The nanobody in these rounds covers a mostly helical face of its target, along with nearby loop and strand residues. The target is ABC-three component system middle component 7 from Eubacteriales, or possibly one domain of it. Every structure and binding outcome here comes from computation, and none from experiment.

The target sequence is: MKMLFPNKLITYNESVISKIPMILEIIERGPIGIKDLYHRVAPKLTGVNEYMDVLDCLYALNKIEFDEEQGVILYV

The starting nanobody sequence is: QVQLVETGGGLVQPGGSLKLSCAASGSIDSIDVYGWYRQAPGKQRELVATMDDDRPIDSEDSVKGRFTISRDNAKNTVYLQMNSLKPEDTAVYYCNALKLTIRSTEYWGQGTQVTVSS

Predicted structure:
């Protein structure tokens, strides 16, 4: 699980956790390219690092899978 | 296997301008996002601006309207046009390249110093 439990994770996860619902809502609607999703949500994020942290969290929670060949995120 | 080389840093007066360049080479076809970050002495590295293909995506609030990220695909070079420079912009500026994946791969340049001082 990428959501580690040291103090840095707790600080980090407050920002990351708040962004999970909106990103997961998009992913639940169907497969989406990782670049396309970033482009859609970037205005609501502090940057690409926060985006990757949300995705890493969703992956660690078994909520998404990633098709490396097509660059596509899949809802589990 | 991506190499990034920054150039264009230097000493400039407040209100001045600089244009930073980042030449990318190697396996660059897989790169999804290019970015500029900066780190002032004693501070954490912070995002300045990022872009995907030919489109800017992120920009730090304090640089909006003053800094512009762009890319020349023919030269495989990413730029940061820095206008209306302030002493607070003094930092080492780093080029970054990222392949977006669940286990993302990042590449960093060595940095170029920008000093804004009278």
């Amino acid at each position: 699980m990428k959501m580690l439990f040291p103090n840095k994770l707790i600080t980090y996860n407050e920002s990351v956790i708040s962004k999970i619902p909106m990103i997961l809502e998009i992913i639940e609607r169907g497969p989406i390219g990782i670049k396309d999703l970033y482009h859609r949500v970037a205005p609501k994020l502090t940057g690409v690092n926060e985006y990757m942290d949300v995705l890493d969290c969703l992956y660690a929670l078994n909520k998404i899978e990633f098709d490396e060949e097509q660059g596509v995120i899949l809802y589990v | 296997q991506v190499q990034l080389v920054e150039t264009g840093g230097g000493l400039v007066q407040p209100g001045g301008s600089l244009k930073l360049s980042c030449a990318a080479s190697g396996s660059i076809d897989s790169i999804d996002v290019y970015g500029w970050y900066r780190q002032a002495p004693g501070k954490q590295r912070e995002l300045v601006a990022t872009m995907d293909d030919d489109r800017p995506i992120d920009s730090e609030d304090s640089v909006k309207g003053r800094f512009t990220i762009s890319r020349d695909n023919a030269k495989n070079t990413v730029y940061l046009q820095m206008n209306s420079l302030k002493p607070e912009d003094t930092a080492v500026y780093y080029c970054n390249a990222l392949k977006l994946t669940i286990r993302s791969t990042e590449y960093w340049g060595q940095g170029t110093q920008v000093t804004v001082s009278s």

Residues are numbered sequentially along each chain, without an antibody numbering scheme. Each round makes one substitution in the best design so far and is judged against that design, beginning with the starting nanobody.

Is Ile102Ser predicted to weaken or strengthen the binder's association with the target? Weaken it. The binder's Ile102, in CDR3, rests against the target's aromatic Tyr59 and Phe66. With serine there, no reliable bound arrangement emerges. A small polar side chain probably leaves those rings uncovered, and isoleucine stays.

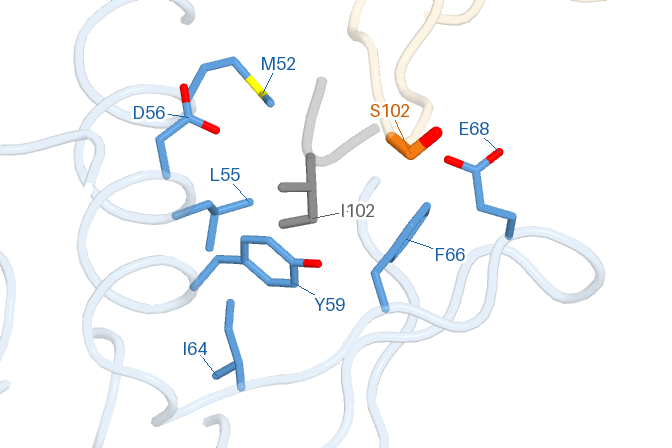
Ile102Ser is laid onto the earlier design's pose near the target's Tyr59 and Phe66, with the old side chain gray, the new one orange and target residues blue. Dashes in these pictures mark polar contacts in a single prediction; a bond that most other predictions lack is treated as absent in the text.

Does Asp29Ser favour modelled binding or disfavour it? Neither, it seems. Position 29 lies in the binder's CDR1, and neither aspartate nor serine keeps any consistent contact with the target. The lost charge apparently has no partner to miss. The substitution is not carried forward.

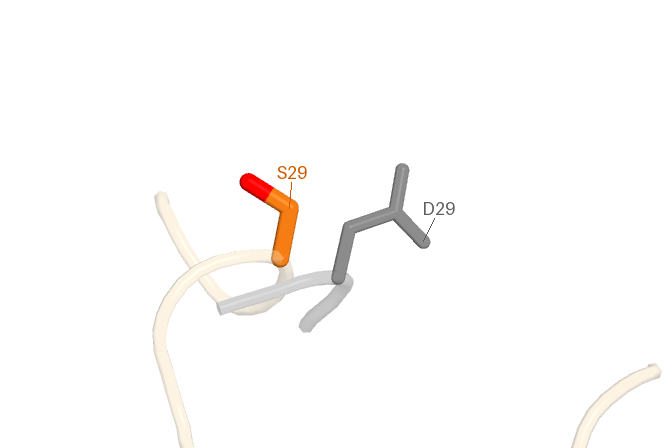
Asp29Ser is shown with no target residue close enough to be drawn.

True or false: compared with the best design so far, Asp52Gln changes predicted binding very little? False; it deteriorates. The binder's Asp52, in CDR2, only grazes the target's Lys35 and His39, yet the glutamine variant cannot be placed with confidence. Such light contact does not explain the loss by itself. A short acidic side chain may suit the nearby lysine and histidine better than a longer neutral one, and aspartate stays.

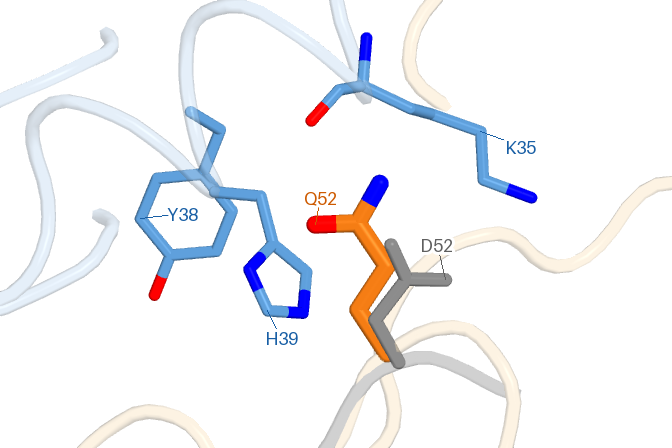
Asp52Gln is laid onto the earlier design's pose beside the target's Lys35, Tyr38 and His39.

Does Asp32Leu reduce how well the binder is expected to hold onto the target? Yes, the hold is reduced. Asp32 in the binder's CDR1 lies against the target's Lys35 and forms a salt bridge with it. The leucine variant has no well-defined binding position. Leucine could cover the lysine's hydrocarbon stem but cannot pair with its charge, which is the likely cost. Aspartate is retained.

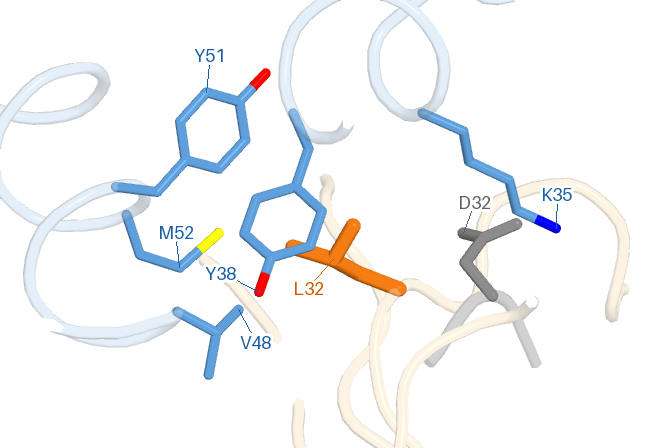
Asp32Leu is shown with the target's Lys35, Tyr38, Val48, Tyr51 and Met52.

Suppose Ser104Ala is introduced: what happens to predicted binding? It decreases. The binder's Ser104, in CDR3, touches the target's Met52, and with alanine the model of the complex becomes uncertain. That contact does not account for the result, since alanine ought to sit comfortably beside methionine. The serine hydroxyl may help shape the loop, but that is a guess. Serine stays.

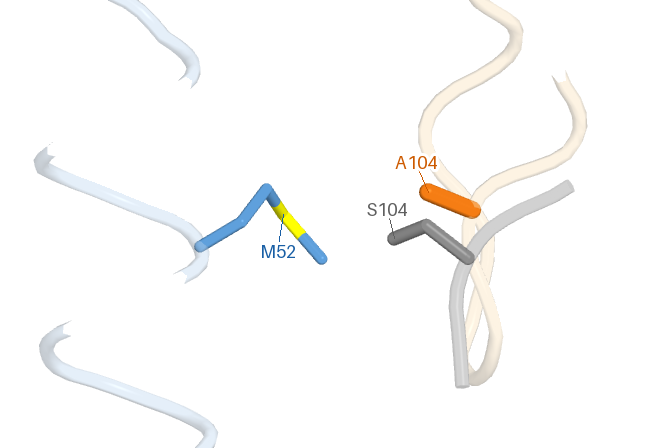
Ser104Ala is shown next to the target's Met52.

What effect is Arg55Met predicted to have on binding? Negligible. Arg55 in the binder's CDR2 just brushes the target's His39, while methionine makes no lasting contact. This position seems to lie at the rim of the site, where the charge contributes little. The starting nanobody remains the best design so far.

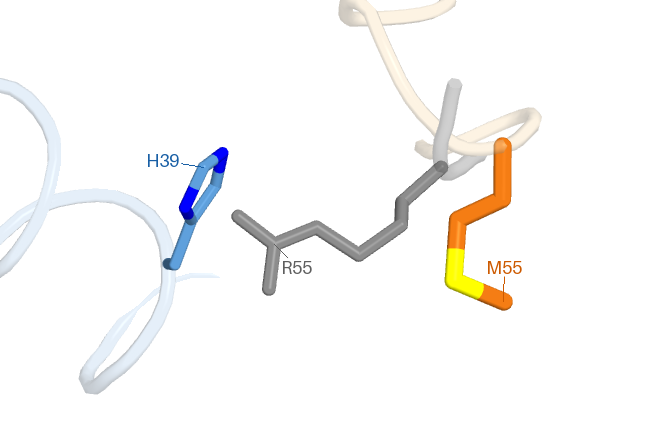
Arg55Met is shown near the target's His39.

Does Ile102Thr weaken or strengthen the modelled association? It weakens it. Threonine branches close to the backbone as isoleucine does, but it is shorter and carries a hydroxyl. Whereas the binder's Ile102 covers the target's Tyr59 and Phe66, the threonine variant finds no dependable fit. Branching alone appears insufficient for this patch, so the substitution is dropped.

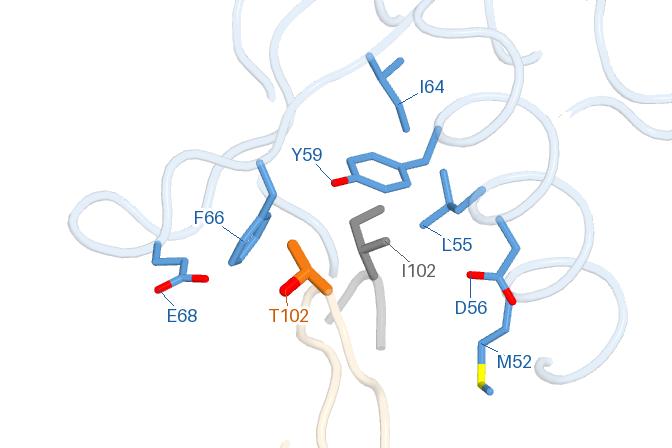
Ile102Thr is shown among the target's Leu55, Tyr59, Ile64 and Phe66.

Is Ile102Leu expected to favour binding or disfavour it? Neither, it seems. Leucine at this CDR3 position keeps the contacts with the target's Tyr59 and Phe66 and also reaches its Leu55, without a clear benefit. Taken with serine and threonine, this suggests that the patch needs hydrocarbon bulk and is flexible about where the chain branches. Isoleucine remains.

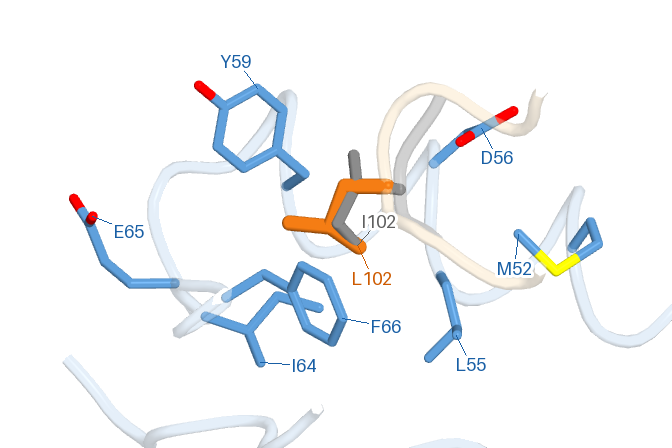
Ile102Leu is shown among the target's Leu55, Tyr59, Ile64 and Phe66.

True or false: Ile57Leu makes very little difference to computed binding? True. The binder's Ile57, in CDR2, leans on the target's Tyr38, and leucine does the same. The two side chains match in size and nonpolar character, so they probably offer the ring much the same surface. The best design so far is unchanged.

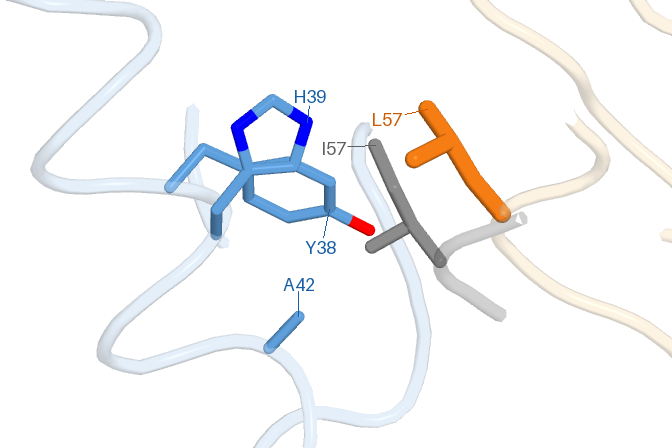
Ile57Leu is shown with the target's Tyr38, His39 and Ala42.

Does Ile102Glu loosen the binder's predicted hold on the target? Yes, it does. The glutamate variant yields no convincing complex to replace the one in which the binder's Ile102 meets the target's Tyr59 and Phe66. Glutamate has the length, but burying a carboxylate against nonpolar surface costs it its surrounding water. The target's acidic Glu68 nearby may add repulsion. Isoleucine stays.

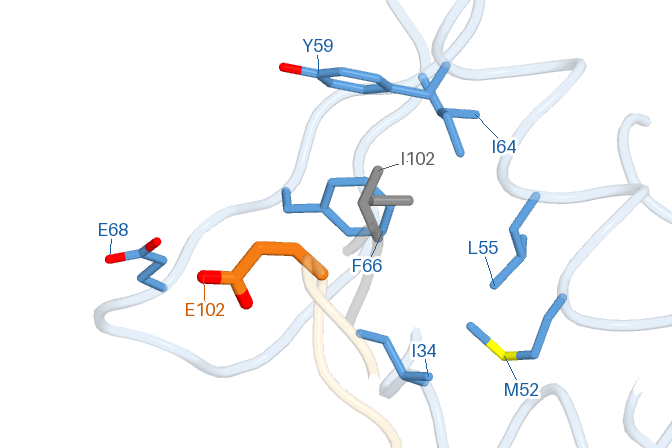
Ile102Glu is shown with the target's Leu55, Tyr59, Phe66 and Glu68.

If Leu98Gln is introduced, what happens to modelled binding? It increases. At this CDR3 position, glutamine keeps leucine's contact with the target's Val48, while the changes appear over in and around CDR2. The binder's Thr50 gains a hydrogen bond to the target's Tyr38 as the binder's Asp58 loses its own. The binder's Ile57 now meets the target's His39, and Asp58 meets the target's Ala42.

An amide may suit a spot beside the target's polar Asn49, but the contacts do not pin the gain on any single interaction. Gln98 is carried forward in the new best design so far.

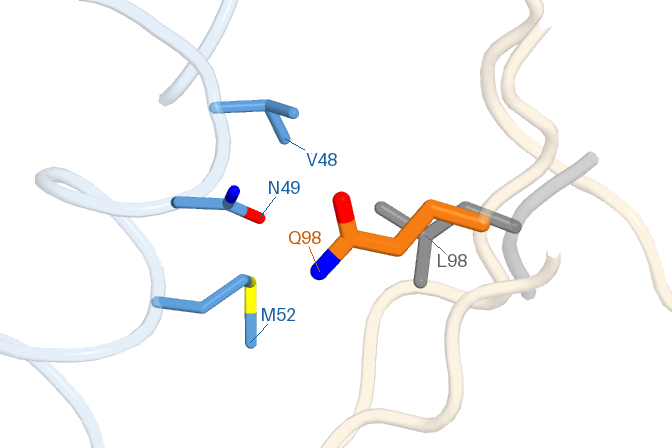
Leu98Gln is shown with the target's Val48, Asn49 and Met52.

What verdict describes the predicted binding consequence of Asp58Leu? Decline, and a steep one. In the design carrying Gln98, the binder's Asp58 in CDR2 sits against the target's Ala42. With leucine, no trustworthy placement is found. The alanine contact alone does not explain this. In the starting design, however, Asp58 hydrogen-bonds to the target's Tyr38 and to the backbone of its Val48, so this region may need an acceptor that leucine cannot supply. Aspartate is kept.

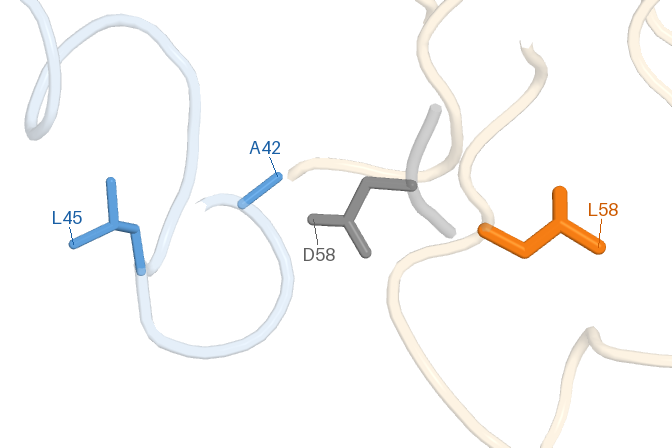
Asp58Leu is laid onto the earlier design's pose near the target's Ala42 and Leu45.

Is Leu100Tyr predicted to weaken or strengthen the association? Strengthen it, by a large margin. The binder's Leu100, in CDR3, nestles among the target's helical Ile34, Lys35, Tyr38 and Met52, and tyrosine engages the same residues. Its broad ring probably fills this largely nonpolar hollow more completely.

The surroundings adjust too. The binder's Asp58 hydrogen-bonds to the target's Tyr38 and Val48 backbone, while the binder's Thr50 gives up its bond to Tyr38. The binder's Val33 shifts from Tyr38 to Val48, and its Asp32 no longer lies against Lys35. Tyr100 joins Gln98 in the best design so far.

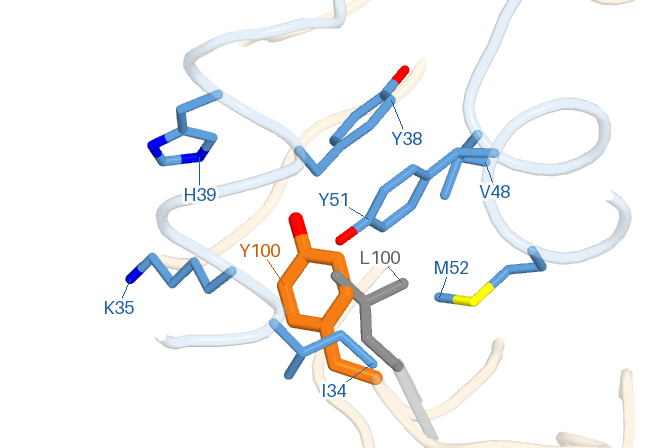
Leu100Tyr is shown among the target's Ile34, Lys35, Tyr38 and Met52.

Does Tyr100Gln favour computed binding or disfavour it? It disfavours it strongly. The ring that lies among the target's Ile34, Lys35, Tyr38 and Met52 gives way to a slim, flexible amide, and the binder no longer settles into a clear position. Both leucine and tyrosine can occupy this hollow, which suggests that nonpolar surface is what glutamine lacks. Tyrosine stays.

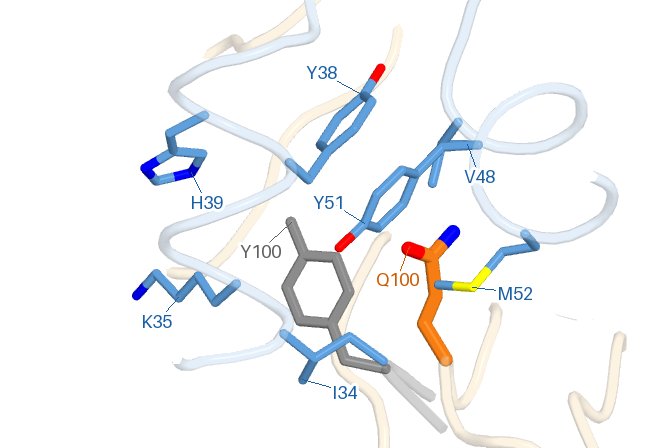
Tyr100Gln is laid onto the earlier design's pose among the target's Ile34, Lys35, Tyr38 and Met52.

True or false: Arg103Pro leaves predicted binding much as it is? True. The binder's Arg103, in CDR3, uses its backbone to hydrogen-bond to the target's Asp56. Proline, which has no backbone NH, loses that bond and rests against the target's Tyr59 instead. The binder's Tyr37, Gln98 and Ile102 pick up contacts with the target's Asn49, Met52 and Ile34 respectively. Meanwhile Gln98 loses a hydrogen bond to Asn49, and the binder's Tyr100 loses touch with the target's Tyr38. The gains and losses seem to cancel, and arginine is retained.

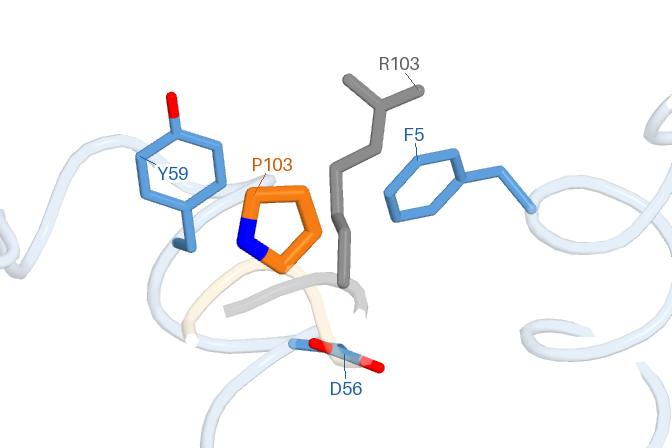
Arg103Pro is shown with the target's Phe5, Asp56 and Tyr59.

Does Asp52Glu reduce the binder's expected hold on the target? Yes, the hold is reduced. The binder's Asp52 now hydrogen-bonds to the target's His39. Glutamate keeps that bond and also touches the target's Lys35, while the binder's Tyr37, Asp58 and Arg103 add contacts with the target's Asn49, Tyr38 and Tyr59 respectively. These additions do not explain a decline. Since glutamine also fares worse here, the extra length may be a poor fit regardless of charge. Aspartate stays.

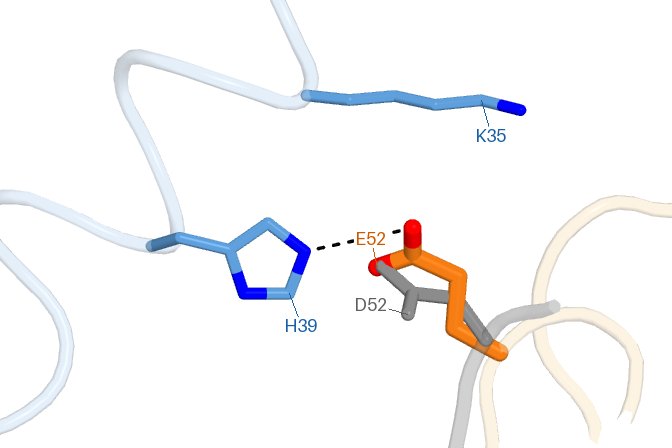
Asp52Glu is shown with the target's Lys35 and His39.

The best design overall carries Leu98Gln and Leu100Tyr. It is predicted to bind far better than the starting nanobody, though its modelled interface is only moderately certain.

Its sequence is: QVQLVETGGGLVQPGGSLKLSCAASGSIDSIDVYGWYRQAPGKQRELVATMDDDRPIDSEDSVKGRFTISRDNAKNTVYLQMNSLKPEDTAVYYCNAQKYTIRSTEYWGQGTQVTVSS

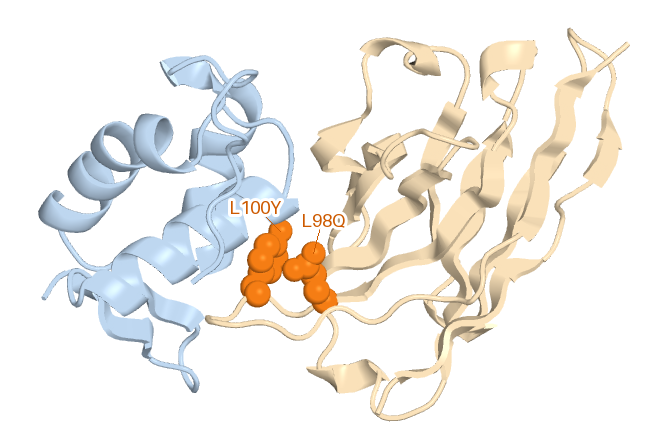
The whole final complex is shown with the target pale blue, the binder pale orange and the side chains that differ from the start as orange spheres.

For this target, the predictions favour a binder whose CDR3 covers two largely nonpolar patches. At binder position 100, tyrosine is the best residue tried for the hollow lined by the target's Ile34, Lys35, Tyr38 and Met52. At position 102, isoleucine or leucine suits the target's Leu55, Tyr59 and Phe66. Nearby, position 98 does better with glutamine than leucine, and in the final model it hydrogen-bonds to the target's Asn49, as does the binder's framework Tyr37.

Around these patches, the predictions favour short acidic side chains in CDR2: Asp52 for the target's His39, and Asp58 for its Tyr38 and Val48 backbone. The final model also pairs the binder's Asp53 with the target's Lys35, and the binder's Lys99 and Thr101 with the target's Glu68, although no round tests those positions. Binder positions 29, 55, 57 and 103 tolerate the substitutions tried. The changes to avoid, on these predictions, are glutamine at 100, small polar or acidic residues at 102, a longer side chain at 52, leucine in place of aspartate at 32 or 58, and alanine at 104.